# Reading a nanobody interface on a plasmid maintenance system killer protein

The nanobody covered a largely helical surface of its target, the plasmid maintenance system killer protein of Terriglobus roseus. That surface included a cluster of acidic side chains, a stretch of hydrophobic ones and loops with exposed backbone. Every structure and outcome here was computed, with nothing measured in a laboratory.

Target sequence: MTWARLAINCAAAEQVNLSLTRVALHATVEGVIGSFRHAGLEKFFKSGSKAGIQPAHASRLELQLGVLNAAEGPEDMAVPGWKLHALQGKLRGHYAVSVNGNWRMVFAFDGTDAILVDYSDYH

Starting nanobody: QVKLEESGGGSVQAGGSLRLSCAASGHIYRFSIMGWFRQVPGKEREGVARILRAFGTTWYADSVRDRFTISQDNAKNTVYLQMNSLKLEDTAIYYCTLRQAYIGGRYSGSYVWGQGTQVTVSS

Structure prediction before any mutation:
């Protein structure tokens, strides 16, 4: 199976975590959310069920998941007010956006697919 | 179903400018990303620029940054690509694209493609 190419990313070379390169994306590869670490968030994404998330976060999570599912890379999550940032340590290569209060959505990318999507209270 | 119609392509001398337009018809969810890919015959398509329509955030390939500007008129469901300081290597077929997704899995992150419009830069 032949797959997507990384986008070329010279403008983002000034951003330490964008990597390094974005080669041109191959038009035949669909970017989607490929995996979740958080089962309740996955159920919310797939079915709309709020049972595994805080219901008060549902509107924000819907926006963030909708953008993430359409995104070609982490820079597409750089929405004003979401406080996109790269994570360090054990989560190097992951990014976070703010949901509400201390709650964050965490994710990484494998090509154009968002992966390991998580939703947790940051304490 | 969504249809995309590009216009504004043509021939121009190096150093010149062109403005491409892409009008979308049909239902477009607010979590959509519209943008432009280009393809030189015999090569793979490459991403040029994109805009997250709900928030207006943009991305550019490094080869076009500072020369090309993507913008939108949401009232007309139209995106524009202003191409300045055109170079011979910008000669390609330019395709408008749309990606969108919806909670509940009803829509995938696949691209909708326009028919393409030729841009030819000559010396």
């Amino acid at each position: 199976m032949t797959w997507a190419r990384l986008a070329i990313n010279c403008a983002a070379a000034e951003q330490v975590n964008l990597s390094l390169t974005r080669v041109a994306l191959h038009a035949t590869v669909e970017g989607v959310i490929g995996s979740f670490r958080h089962a309740g968030l996955e159920k919310f994404f797939k079915s709309g069920s709020k049972a595994g998330i805080q219901p008060a976060h549902a509107s924000r999570l819907e926006l963030q998941l909708g953008v993430l599912n359409a995104a070609e890379g982490p820079e597409d999550m750089a929405v004003p007010g979401w406080k996109l940032h790269a994570l360090q340590g054990k989560l190097r290569g992951h990014y976070a956006v703010s949901v509400n209060g201390n709650w964050r959505m965490v994710f990484a990318f494998d090509g154009t697919d968002a992966i390991l999507v998580d939703y947790s209270d940051y304490h | 179903q969504v249809k995309l119609e590009e216009s504004g392509g043509g021939s121009v001398q190096a150093g010149g400018s062109l403005r491409l337009s892409c009008a979308a018809s049909g239902h477009i969810y607010r979590f959509s990303i519209m943008g432009w890919f280009r393809q030189v015959p015999g090569k793979e398509r490459e991403g040029v620029a994109r805009i997250l329509r709900a928030f207006g955030t943009t991305w550019y390939a490094d080869s076009v940054r500072d020369r090309f500007t993507i913008s939108q008129d949401n009232a007309k469901n139209t995106v524009y690509l202003q191409m300045n300081s055109l170079k011979l290597e910008d000669t390609a077929i330019y395709y408008c694209t749309l990606r969108q997704a919806y909670i509940g899995g009803r829509y995938s992150g696949s691209y909708v493609w326009g028919q393409g419009t030729q841009v030819t830069v000559s010396s």

Residues are numbered sequentially along each chain, without an antibody numbering scheme. Each variant was compared with its parent, the best design up to that point.

## The acidic cluster and its neighbors

The R50E mutant was predicted to bind less avidly than the parent. In the binder's CDR2, Arg50 had formed salt bridges with the target's Glu72, Glu75 and Asp76, whereas the mutant could not be placed reliably. A negative charge facing three carboxylates probably turned attraction into repulsion.

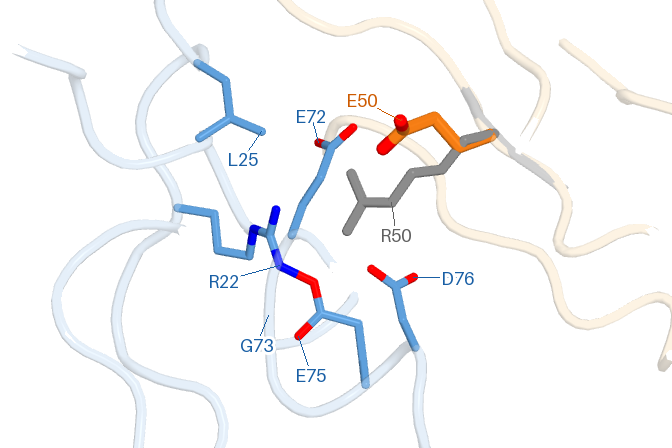
R50E is laid onto the parent's pose, with the old side chain gray, the new one orange and target residues, including Glu72, Glu75 and Asp76, blue. The close-ups each come from a single predicted structure, whose polar contacts are dashed; some don't hold up in repeat predictions, and the text doesn't count them.

The binder bearing Y111D performed like the parent in the predictions and was not kept. Tyr111 of CDR3 had hydrogen-bonded to target Glu72, while aspartate only grazed target Thr28. The pose shifted and binder Arg99 lost its bonds to the target backbone at Gly31 and Ala70, at no evident cost.

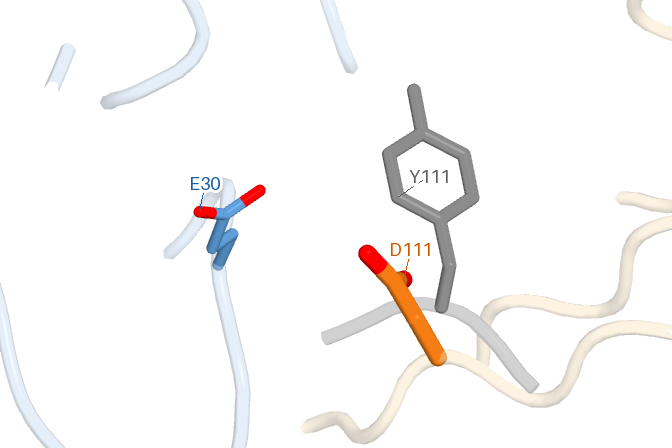
Y111D is shown near target Glu30, with the parent laid onto the new pose.

Set against the parent, the R50I/R99V variant was computed to bind more weakly. Besides the salt bridges of Arg50, the parent had used Arg99 of CDR3 to pair with target Glu72 and bond to the target backbone at Gly31, Ala70 and Ala71. Branched hydrocarbons can do neither job, and no dependable pose emerged, although the two swaps' shares of the loss could not be separated.

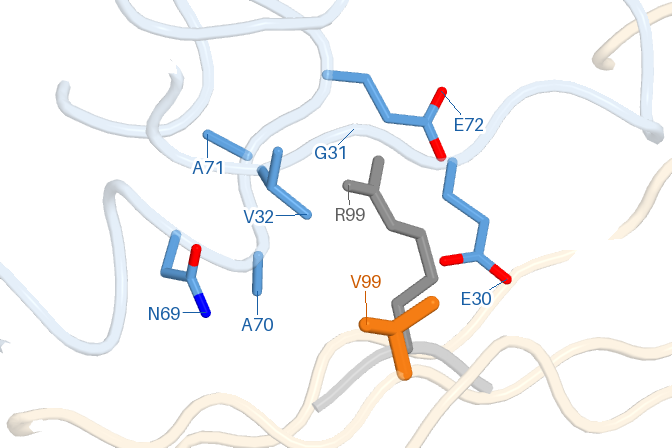
R99V is laid onto the parent's pose near target Gly31, Ala70, Ala71 and Glu72.

## The rim of the site at CDR2 and CDR3

With A54L in the binder, predicted affinity rose, and this variant became the parent. Ala54 of CDR2 had made no consistent contact, while the longer leucine just reached target Leu63. The binder also shifted, its Arg99 trading the salt bridge to target Glu72 for a bond to the backbone of target Thr112. So light a touch did not by itself explain the gain.

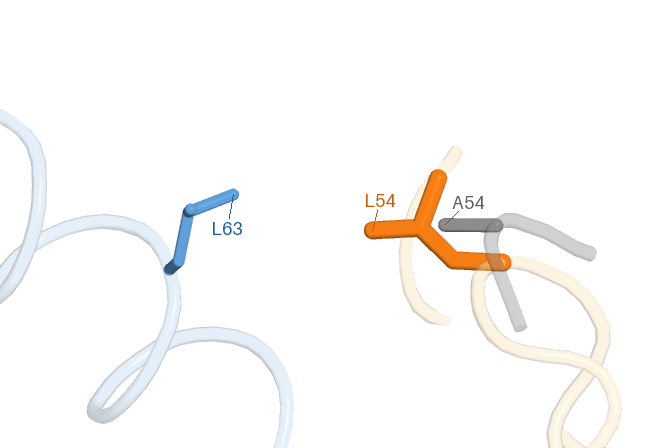
A54L is shown beside target Leu63.

The S108H mutant was expected to bind much as the parent did. Ser108 of CDR3 had skimmed target Glu30. In a shifted pose, histidine bonded to the target backbone at Glu30 and Gly31 and rested against Gly31 and Val32. The added contacts brought no clear benefit, so serine stayed.

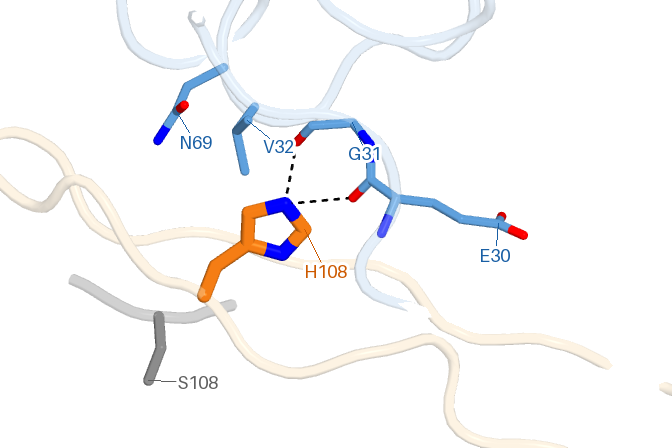
S108H is shown near target Glu30, Gly31 and Val32, with the parent laid onto the new pose.

The binder bearing G104F far outperformed the parent in the predictions and replaced it. Gly104 of CDR3 had only brushed target Phe45 and Lys46. Phenylalanine settled against target Phe44, Ser47, Gly48 and Glu62, and its backbone bonded to that of Phe45. As the pose adjusted, binder Phe31, Arg50 and Thr57 gained packing with target Glu62, Glu75 and Pro80, respectively. The ring probably filled space that glycine had left empty.

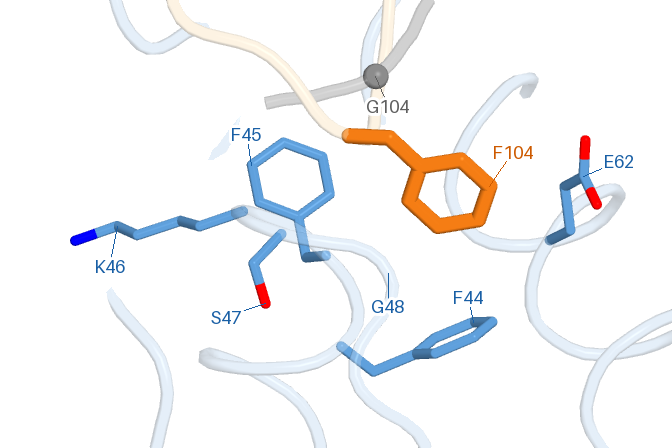
G104F is shown among target Phe44, Phe45, Ser47, Gly48 and Glu62.

Between the F104Y variant and its parent, modelled binding was about the same. Tyrosine kept most of the ring's contacts and added a hydrogen bond to target Glu62, while binder Arg50 lost packing with target Glu75 and binder Tyr111 its bond to target Glu72. The shared aromatic ring seemed to be what mattered, and phenylalanine was retained.

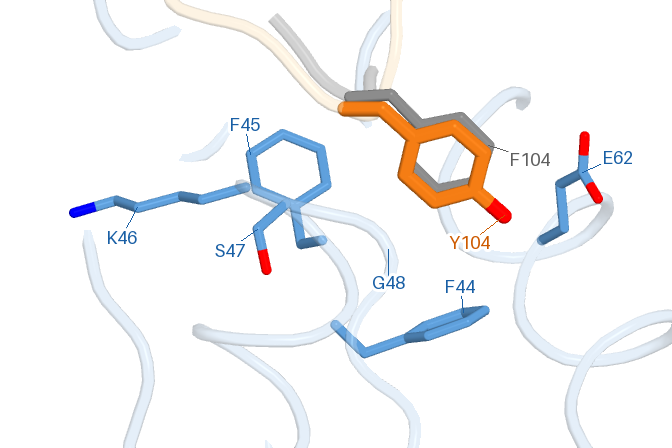
F104Y is shown among target Phe44, Phe45, Gly48 and Glu62.

## The side chains around target Glu72

When the binder carried Y111L, its predicted affinity held steady, and the swap was not adopted. Leucine gave up the hydrogen bond to target Glu72 and found no lasting partner. The pose moved, parting binder Phe31 from target Glu62 and breaking binder Arg99's bond to target Ala70. Together with Y111D, this suggested that the tyrosine's bond was dispensable.

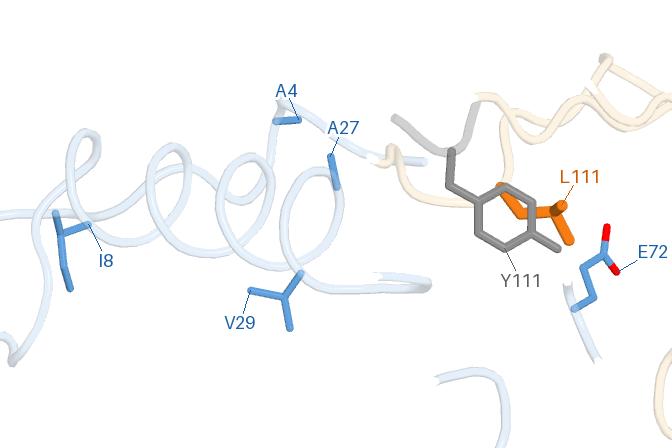
Y111L is shown with target Ala27, Val29 and Glu72.

The R50Y/R99N mutant was predicted to bind far less avidly than the parent. Binder Arg50 had been paired with target Glu75 and Asp76, and binder Arg99 bonded to the target backbone at Ala70, Ala71 and Thr112. No trustworthy pose remained. Both replacements can form hydrogen bonds, but neither brings a positive charge to this acidic surface.

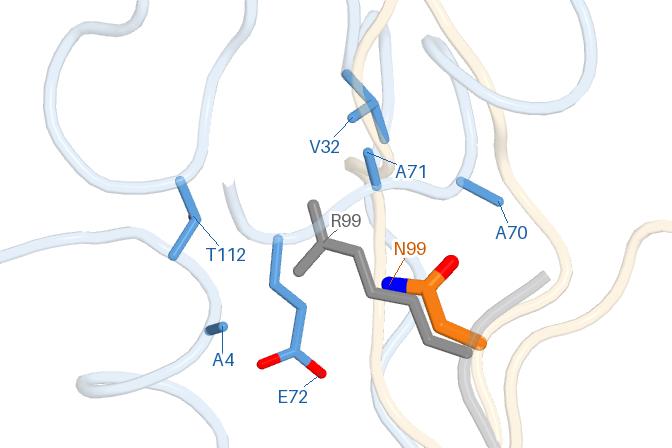
R99N is laid onto the parent's pose near target Ala70, Ala71, Glu72 and Thr112.

The binder bearing R99S alone fell far short of the parent in computed binding. Serine kept the bond to the backbone of target Ala70 but lost those to Ala71 and Thr112, along with arginine's packing. In the shifted pose, binder Arg50 lost packing with target Glu75, and binder Tyr111 its bond to target Glu72. Arginine's reach and multiple hydrogen-bond donors probably let it span backbone groups that serine could not.

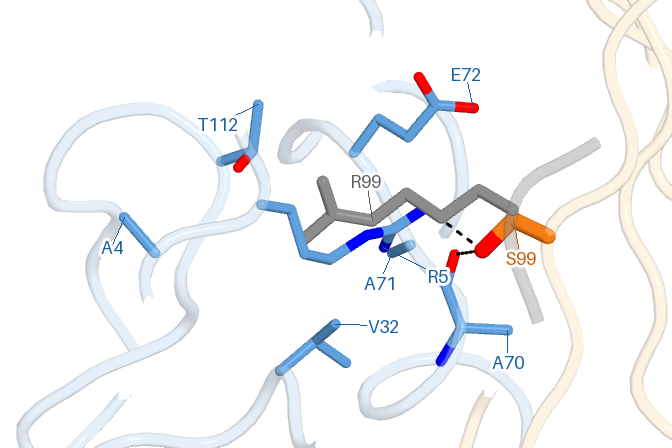
R99S is shown with target Ala70, Ala71, Glu72 and Thr112.

Compared with the parent, the R50Y variant was modelled as binding far more weakly. The salt bridges to target Glu75 and Asp76 were no longer possible, and the binder found no convincing position even with its Arg99 intact. As with glutamate, the likeliest cause was the missing positive charge, which bulk did not replace.

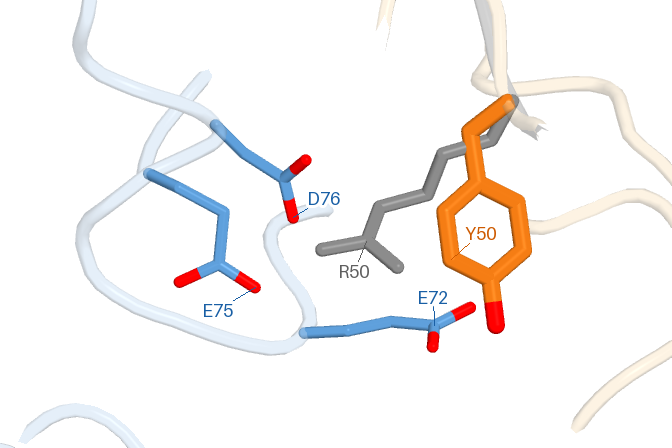
R50Y is laid onto the parent's pose beside target Glu72, Glu75 and Asp76.

## Along the target helix and its adjoining loops

With Y102E/G109R in the binder, predicted affinity rose, and both CDR3 swaps were carried forward. Glu102 kept the bond that tyrosine's backbone had made to target Asn69. Gly109 had lightly touched target Thr28 and Val29, whereas arginine lay against target Gly31, bonded to the target backbone at Asn69 and Thr112 and formed a salt bridge with target Asp113. Binder Phe31 lost its packing with target Glu62. The contacts pointed toward the arginine, but neither swap was tested alone.

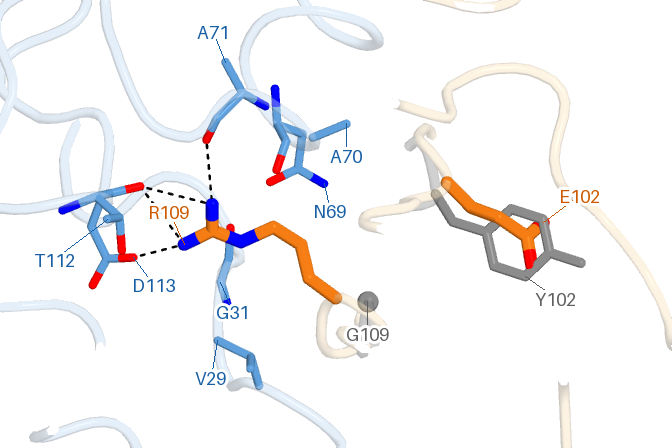
Y102E/G109R is shown with target Gly31, Asn69, Thr112 and Asp113.

The L52K mutant was expected to bind less avidly than the parent. Leu52 of CDR2 had nestled against target Val67. Lysine instead bonded to the backbone of target Ala70 and paired with target Asp76. The pose shifted, however: binder Ile33 left those same residues, binder Arg50 lost packing with target Glu72, and binder Glu102 approached the like charge of target Glu62. These disruptions apparently outweighed the new contacts.

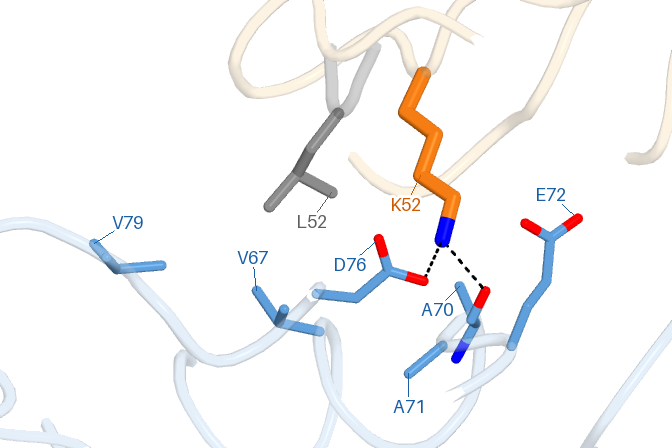
L52K is shown with target Val67, Ala70 and Asp76.

The binder bearing L52F underperformed the parent in the predictions. Phenylalanine kept the contact with target Val67 and extended to Ala70, but binder Ile33 again lost target Ala70 and Asp76, and binder Arg50 lost packing with target Glu75. Leucine, which stayed, probably fitted better than either replacement because it left room for its neighbors.

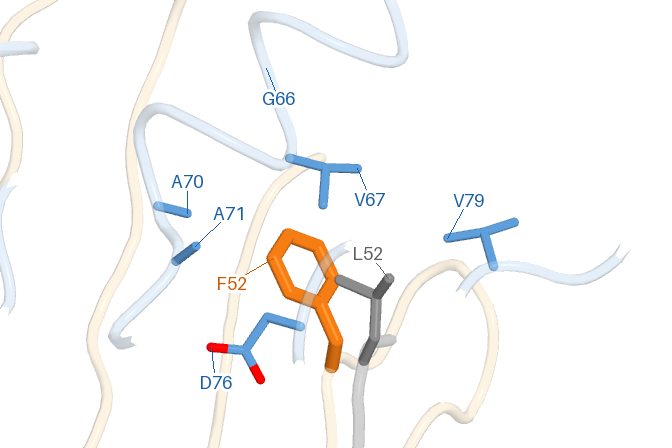
L52F is shown with target Val67, Ala70, Asp76 and Val79.

Next to the parent, the F31Y/R50T variant was computed to bind far more weakly. Phe31 of CDR1 had covered target Leu63, Gly66 and Val67. In an altered pose, tyrosine met target Phe45, Leu65 and Gly66 and bonded to the backbone of Glu62. Binder Thr50 offered a bond to the backbone of target Ala24 in place of the salt bridges, and binder Arg99 lost its bonds to target Ala70 and Ala71. Losing Arg50 could have sufficed, so the effect of F31Y remained unknown.

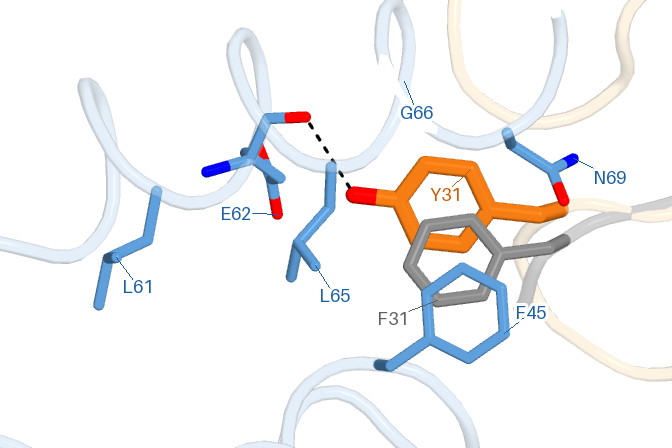
F31Y is shown near target Phe45, Glu62, Leu65 and Gly66, with the parent laid onto the new pose.

When the binder carried S108R, its predicted affinity held steady, and serine was kept. Serine had skirted target Glu30 and Gly31, and arginine merely grazed target Val29 and Glu30, forming no salt bridge. Simply placing a positive charge near an acid was apparently not enough.

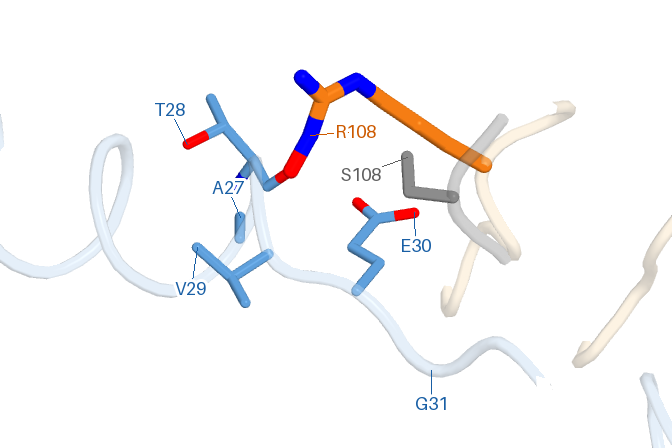
S108R is shown with target Val29, Glu30 and Gly31.

## The interface as a whole

The best design carried A54L/Y102E/G104F/G109R. It was predicted to bind far better than the starting nanobody, with a confidently modelled interface.

Final nanobody: QVKLEESGGGSVQAGGSLRLSCAASGHIYRFSIMGWFRQVPGKEREGVARILRLFGTTWYADSVRDRFTISQDNAKNTVYLQMNSLKLEDTAIYYCTLRQAEIFGRYSRSYVWGQGTQVTVSS

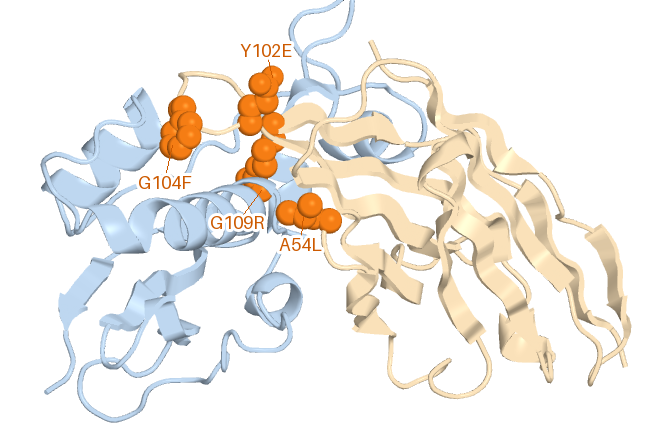
The final complex is shown with the target pale blue, the binder pale orange and the side chains that differ from the start as orange spheres.

The predictions favored a binder anchored by two arginines: Arg50 facing the target's Glu72, Glu75 and Asp76, and Arg99 reaching the target backbone at Ala70 and Ala71. They also favored an aromatic ring at binder position 104, either phenylalanine or tyrosine, against target Phe44, Gly48 and Glu62. Leucine was preferred at binder positions 52 and 54, and Glu102 with Arg109 helped as a pair, the arginine reaching target Asp113.

The predictions argued against replacing either anchoring arginine, and against lysine or phenylalanine at binder position 52, where new contacts came with losses for binder Ile33. Binder positions 108 and 111 tolerated the swaps tried but gained nothing from them, so an added contact alone was no reason to expect tighter binding.